Nanobody mutations at the interface with a DUF427 protein

The target is a DUF427 domain-containing protein from Tremellomycetes: MSADQQIAVYLRGKVLAQAMTSDCEHVEGNWYFPDHALVGRERFSQSDTHTHCPWKGEASYYNYQGDEGLIKDIAWYYPQPKKGAEKVEGRVAFHVGKVDGLKLGEPSI

The starting nanobody binder, numbered sequentially along its chain: QLQLVESGGGLVQAGGSMRLSCAASRNFDFILMGWHRQAPGKQRELVAKILVGLATYADSVKGRFTISRDNTKNTVYLQMNSLKVEDTAVYYCAAFDFYLEKNYWGQGTQVTVSS

In silico complex, binder last:
């Protein structure tokens, strides 16, 4: 029902991702951004962390080089999701509830 | 902390063009910038906003107005083309600083579109 809106992920004033909600997937309470929506890609690096979701498959993780240090596993993505989860393929979701200072929202002016 | 200085308003004939400018007093790479307008007797409405490189527009101005930014001048612009009498309003520059989590407003500039 909501209109297409801008949504952003930010850490203490630095934007990590931005997109229109129509370009994202919202799955199990997490916003999955298209890969091209990442901002400051040079600060993202591959993590050695991998986890398994029974229906989505194996998740890979990004670390983020913040101004105050490296934040391990700030975001995840499914490079080869299982059948039935194709809509999240290669999209990036963020640990908003787990990483201190990491916020997701539609800031207004 | 953040000062916004608008310029470029005035009188214009319907069908004409006008560009508004809003100079920010400091770097705004991670500041949401935008324009609101308020017509006489109407509520203030968002016209356009831009964060980093993503711009969005009110339906009433899509295809006629373009918001853009020049980071070297800390300035955001609103290019208004194909102006209509209905676009007559006071236009306000606005900002949201994600670091301070504060909103800022300019003083407003009058745009009058005559038929």
């Amino acid at each position: 029902m909501s209109a297409d809106q801008q949504i952003a992920v930010y850490l203490r004033g630095k934007v990590l991702a931005q997109a229109m909600t129509s370009d994202c997937e919202h799955v199990e309470g997490n916003w999955y951004f298209p890969d091209h929506a990442l901002v400051g890609r040079e600060r993202f690096s591959q993590s050695d962390t991998h986890t398994h979701c029974p229906w989505k498959g194996e998740a890979s993780y990004y670390n983020y080089q913040g101004d105050e240090g490296l934040i391990k596993d700030i975001a995840w993505y499914y490079p080869q999701p299982k059948k039935g989860a194709e809509k999240v393929e290669g999209r990036v979701a963020f640990h908003v509830g787990k990483v201190d200072g990491l916020k997701l929202g539609e800031p207004s002016i | 902390q953040l000062q916004l200085v608008e310029s470029g308003g005035g009188l214009v004939q319907a069908g004409g063009s006008m560009r508004l400018s809003c100079a920010a007093s400091r770097n705004f790479d991670f500041i949401l910038m935008g324009w609101h307008r308020q017509a006489p007797g109407k509520q203030r409405e968002l016209v356009a906003k831009i964060l980093v490189g993503l711009a969005t527009y009110a339906d009433s101005v899509k295809g006629r107005f373009t918001i853009s930014r020049d980071n070297t001048k800390n300035t955001v612009y609103l290019q208004m083309n194909s102006l209509k009498v209905e676009d007559t309003a006071v236009y306000y520059c606005a900002a949201f600083d994600f670091y301070l989590e504060k909103n800022y407003w300019g003083q407003g500039t009058q745009v009058t579109v005559s038929s």

All structures and outcomes here come from computation and interface scoring, and none from experiment.

Round 1. What does A94->Y do in CDR3? Result: The modelled interface deteriorates sharply, and the parent sequence stays. The alanine rests against target I109, whereas the tyrosine variant cannot be placed reliably on the target. The space beside I109 is probably too small for an aromatic ring.

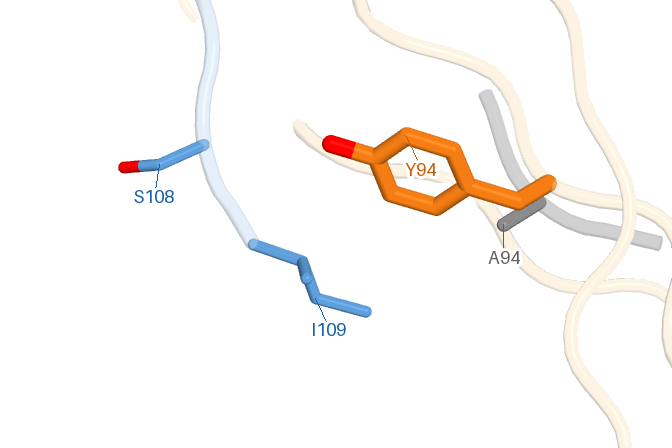
A94->Y near target S108 and I109, with the old side chain gray, the new one orange and target residues blue. Here and below, any dashes link polar atoms that lie close in one sampled model; some don't hold up in repeat predictions, and the text doesn't count them.

Round 2. How does the binder fare with L54->V + E101->D? Result: It scores far below the parent sequence, with no dependable binding geometry. In CDR2, L54 hydrogen-bonds through its backbone to target Q6 and Q18 and lies against both, along with A19 and M20. In CDR3, E101 forms a salt bridge with target K103. Both replacements are chemically similar but shorter, so either may lack the reach.

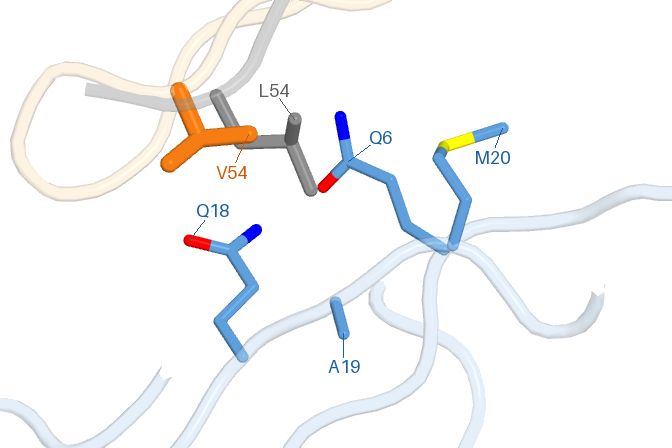
L54->V beside target Q6, Q18, A19 and M20.

Round 3. What about L54->H + N103->Q? Result: The modelled interaction gets much weaker, and the complex is again uncertain. Histidine puts a polar ring where leucine covers target A19 and M20, while glutamine lengthens a CDR3 residue that hydrogen-bonds to the backbone of target S108. This round and the previous one hint that L54 matters, though neither isolates it.

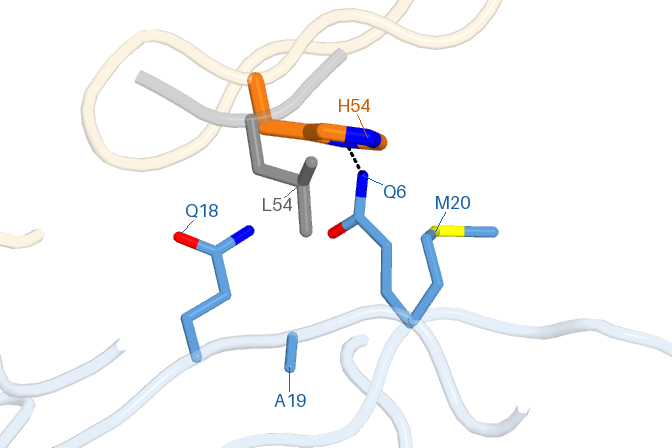
L54->H with target Q6, Q18, A19 and M20.

Round 4. What follows from F30->D in CDR1? Result: The modelled interface improves, and this variant becomes the parent sequence. Phenylalanine lies against target K14 and V15. Aspartate gives up the V15 packing but still touches K14 and forms a salt bridge with it. Pairing with the lysine's charge appears to be worth more than the ring's nonpolar contact.

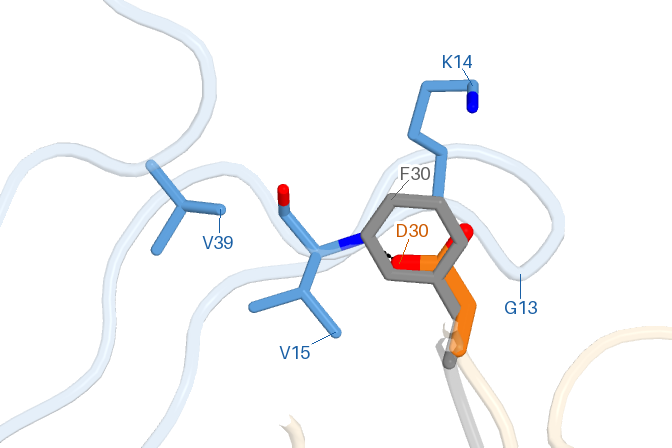
F30->D among target G13, K14, V15 and V39.

Round 5. How does L51->I + F98->W compare? Result: It is inferior by the score. In CDR2, residue 51 shifts its packing from target V15 to Q6 and Q18. In CDR3, tryptophan keeps phenylalanine's contacts with target Y10, G13 and P107 and adds A8 and V15. However, binder D30 loses its salt bridge and L54 its backbone hydrogen bond to target Q18, which may outweigh the added packing.

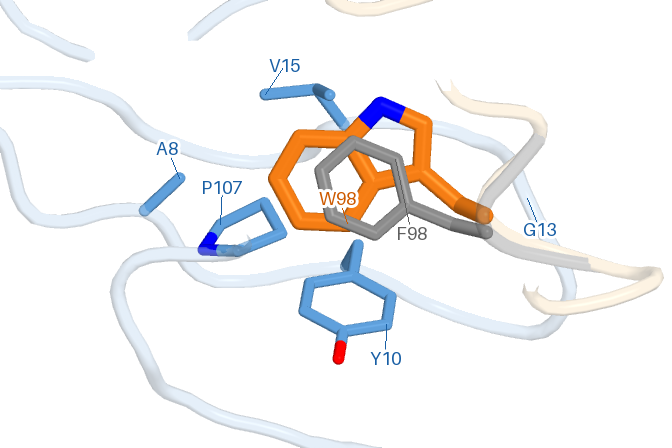
F98->W against target A8, Y10, G13, V15 and P107.

Round 6. And L51->S + F98->V, at the same positions? Result: This pair scores far below the parent sequence, and no trustworthy complex emerges. Serine is small and polar where leucine meets target V15, and valine offers less surface than the ring spanning target Y10, G13 and P107. Together they plausibly remove too much hydrophobic contact.

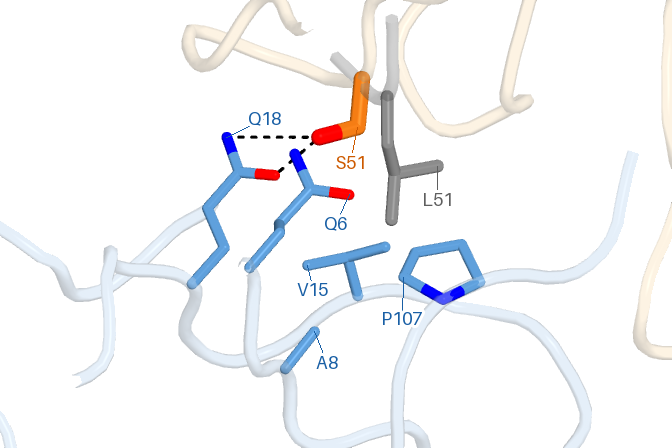
L51->S near target Q6, A8, V15, Q18 and P107.

Round 7. What happens when CDR1 takes D30->Y + L32->W? Result: The modelled interaction gets much weaker. Tyrosine touches target K14 but cannot form the salt bridge. Tryptophan keeps leucine's contacts with target P107 and I109 while trading S108 for Q6. Binder T56 gains a hydrogen bond to target Q6, but L54 loses its backbone bond to target Q18. Lost charge and added bulk may both contribute.

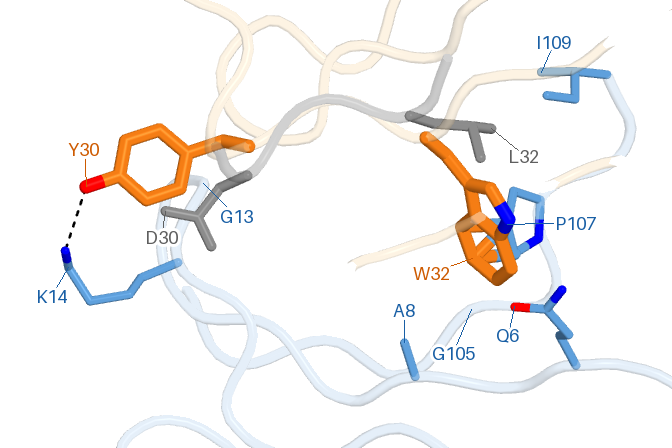
D30->Y + L32->W with target residues including Q6, K14, P107 and I109.

Round 8. Where does D30->L + K49->Y land? Result: It scores below the parent sequence. Leucine touches target G13 and K14 without pairing charges. In CDR2, tyrosine exchanges lysine's hydrogen bond to the target P107 backbone for packing against Q6 and I109. Binder H36 and L54 also lose hydrogen bonds to target I109 and Q18, respectively. The new contacts seem not to repay these polar losses.

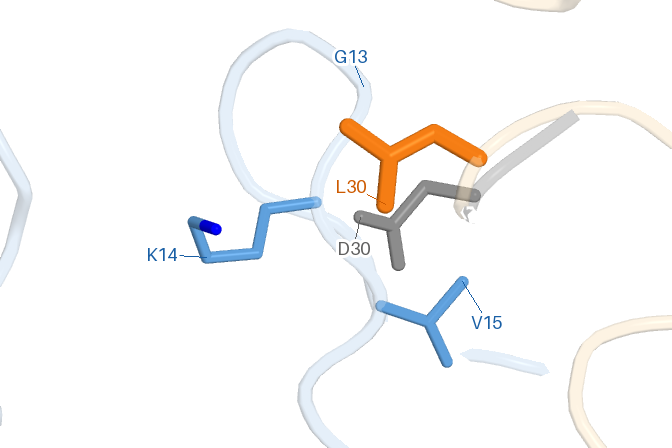
D30->L beside target G13, K14 and V15.

Round 9. What is the effect of N103->G alone? Result: The modelled interface deteriorates. In the current parent sequence, the asparagine only grazes target I109. Glycine makes no lasting contact, and framework H36 loses its hydrogen bond to the I109 backbone. So little direct contact explains the drop poorly, but glycine's flexibility may loosen this end of CDR3.

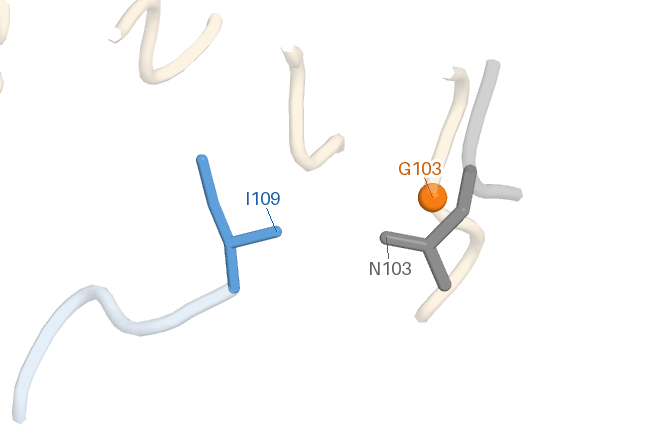
N103->G next to target I109.

Round 10. How does CDR2 respond to L51->F + T56->D? Result: The variant is far inferior by the score, and its position on the target is unresolved. Binder L51 normally touches target V15 and makes a backbone hydrogen bond to Q18, while T56 leans on target M20. A ring could crowd the first site, and a charge could be poorly suited to the nonpolar methionine.

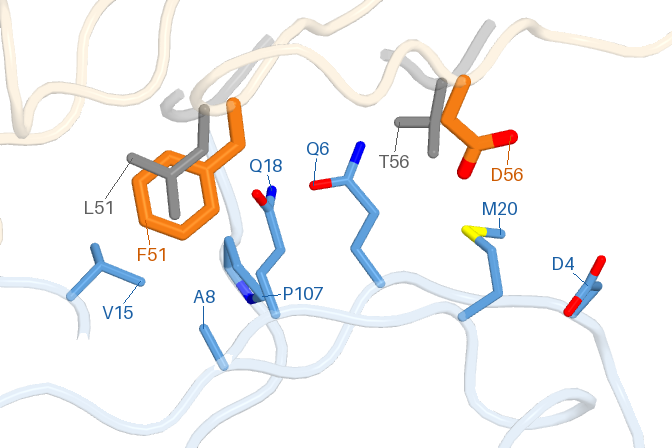
L51->F + T56->D with target residues including Q6, V15, Q18 and M20.

Round 11. What comes of F96->L + F98->L in CDR3? Result: The modelled interaction gets stronger, and both mutations join D30 in the parent sequence. F96 only brushes target S108 and I109, whereas L96 settles against I109. L98 holds on to target Y10 but lets go of G13 and P107. Leucines may fit this surface more easily, though the credit cannot be divided between them.

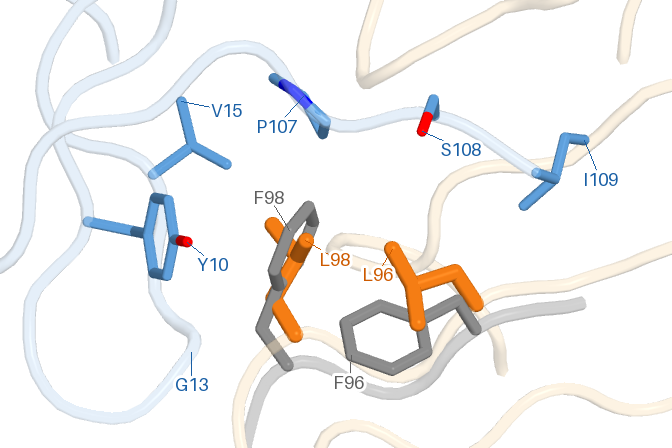
F96->L + F98->L near target Y10, G13, V15, P107, S108 and I109.

Round 12. What do we get from V52->T + N103->S? Result: The pair scores below the parent sequence. In CDR2, threonine retains valine's contact with target V15 and adds a hydrogen bond to Q18, while serine in CDR3 hardly reaches target I109. Binder K49 gains a salt bridge with target E106, but binder D30, H36 and G53 lose hydrogen bonds to target V15, I109 and Q18, respectively. Those losses may outweigh the gains.

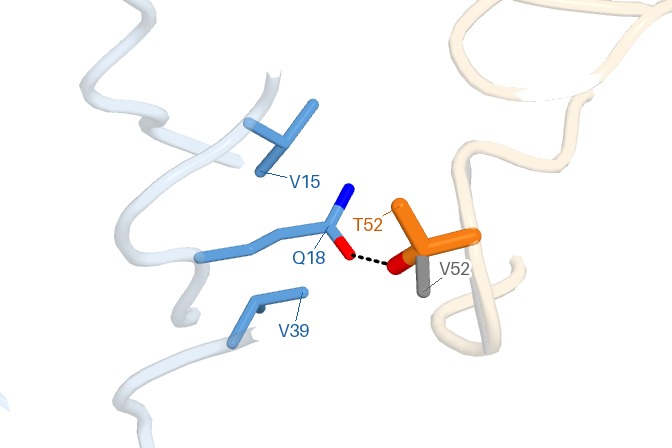
V52->T beside target V15, Q18 and V39.

Round 13. How about V52->Y + Y99->E? Result: The modelled interface deteriorates greatly. The new tyrosine reaches target V39 as well as V15, and glutamate in CDR3 stays against target R12 without forming a salt bridge. Despite some gains elsewhere, binder G53 loses its backbone bond to target Q18, and L96 leaves target I109. Bulk at 52 or an unpaired charge at 99 could be responsible.

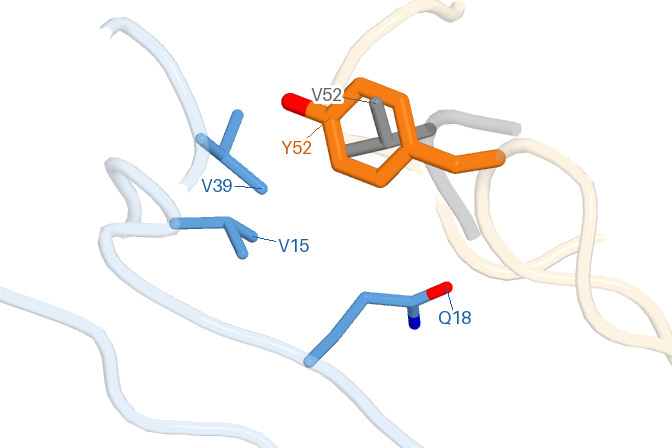
V52->Y with target V15, Q18 and V39.

Round 14. What does K49->V do by itself? Result: It scores about level with the parent sequence, which keeps K49. Lysine's hydrogen bond to the backbone of target P107 gives way to valine's nonpolar contact with target I109. The two interactions appear to be of similar value.

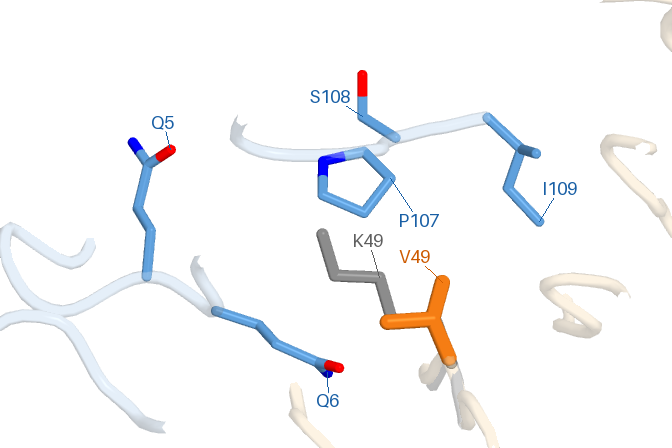
K49->V near target Q5, Q6, P107, S108 and I109.

Round 15. How does L32->W + G53->R turn out? Result: The modelled interaction gets far weaker. Tryptophan adds target Q6 and E106 but drops S108. Arginine in CDR2 keeps the backbone bond to target Q18 and hydrogen-bonds to the backbone of target H36 and L38. The binder's own H36 stops packing against target I109, and K49 moves from target P107 to E106 and I109. Since round 7 also contains L32->W, crowding there is a reasonable but unproven explanation.

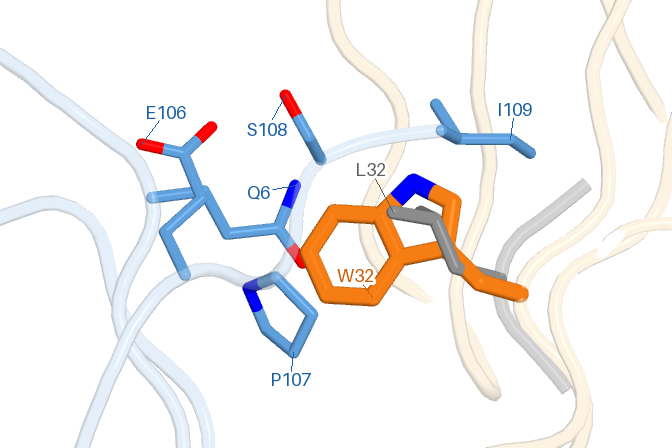
L32->W among target Q6, E106, P107, S108 and I109.

Round 16. What happens with G53->T + L96->R? Result: The variant is superior by the score, and both mutations are kept. Threonine preserves the backbone bond to target Q18 and adds a further hydrogen bond to it. Arginine only skims target S108 and I109, giving up leucine's packing. Binder A94 and N103 now rest against target I109 and L51 against target P107, although binder H36 loses its hydrogen bond to I109. The added Q18 bond and rearranged packing may explain the gain, but neither mutation is tested alone.

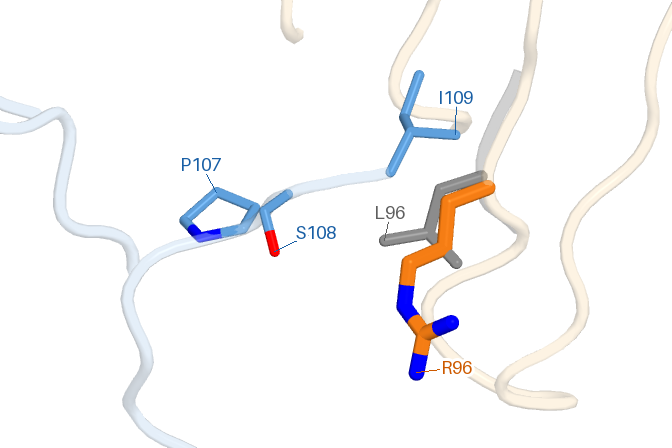
L96->R beside target P107, S108 and I109.

The best design of the series carries F30->D + G53->T + F96->R + F98->L, scores far above the start and has a confidently predicted interface: QLQLVESGGGLVQAGGSMRLSCAASRNFDDILMGWHRQAPGKQRELVAKILVTLATYADSVKGRFTISRDNTKNTVYLQMNSLKVEDTAVYYCAARDLYLEKNYWGQGTQVTVSS

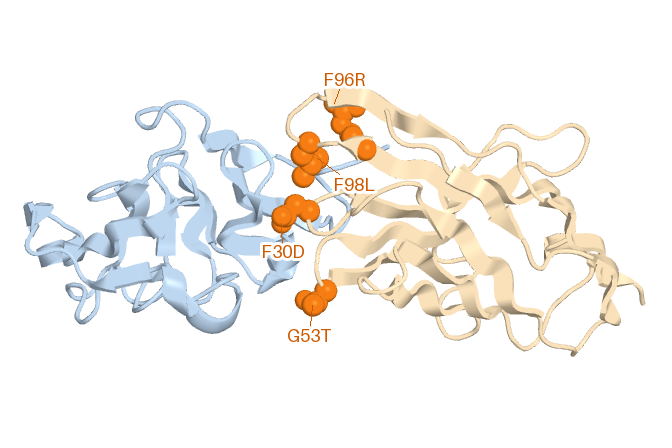
The whole final complex, with the target pale blue, the binder pale orange and the side chains that differ from the start as orange spheres.

What, then, does this target want from a binder? The predictions favor a CDR2 whose backbone at 51, 53 and 54 hydrogen-bonds to target Q18, on a strand. The preferred side chains there are leucine at 51 and 54, valine at 52 and threonine at 53 and 56, together covering target Q6, V15 and Q18 through M20. They also favor acidic residues facing the target's lysines. Aspartate at binder 30, opposite K14, is the only gain traced to a single mutation, and E101 pairs with target K103.

Around the target's tail, P107 to I109, the predictions favor a small alanine at binder 94, leucine at 32 and asparagine at 103, supported by framework H36 and W105. Binder L98 and Y99 cover target Y10 and R12. Position 49 accepts lysine or valine, and close packing at 96 appears dispensable.

The clearest things to avoid are tyrosine at 94 and glycine at 103. With less certainty, because the mutations come in pairs, the predictions also disfavor aromatic rings at 32, 51 or 52, replacing L54, and shrinking 51 and 98 together. A larger side chain that touches more of the target is no guarantee of a better modelled interface, especially when existing hydrogen bonds or salt bridges disappear.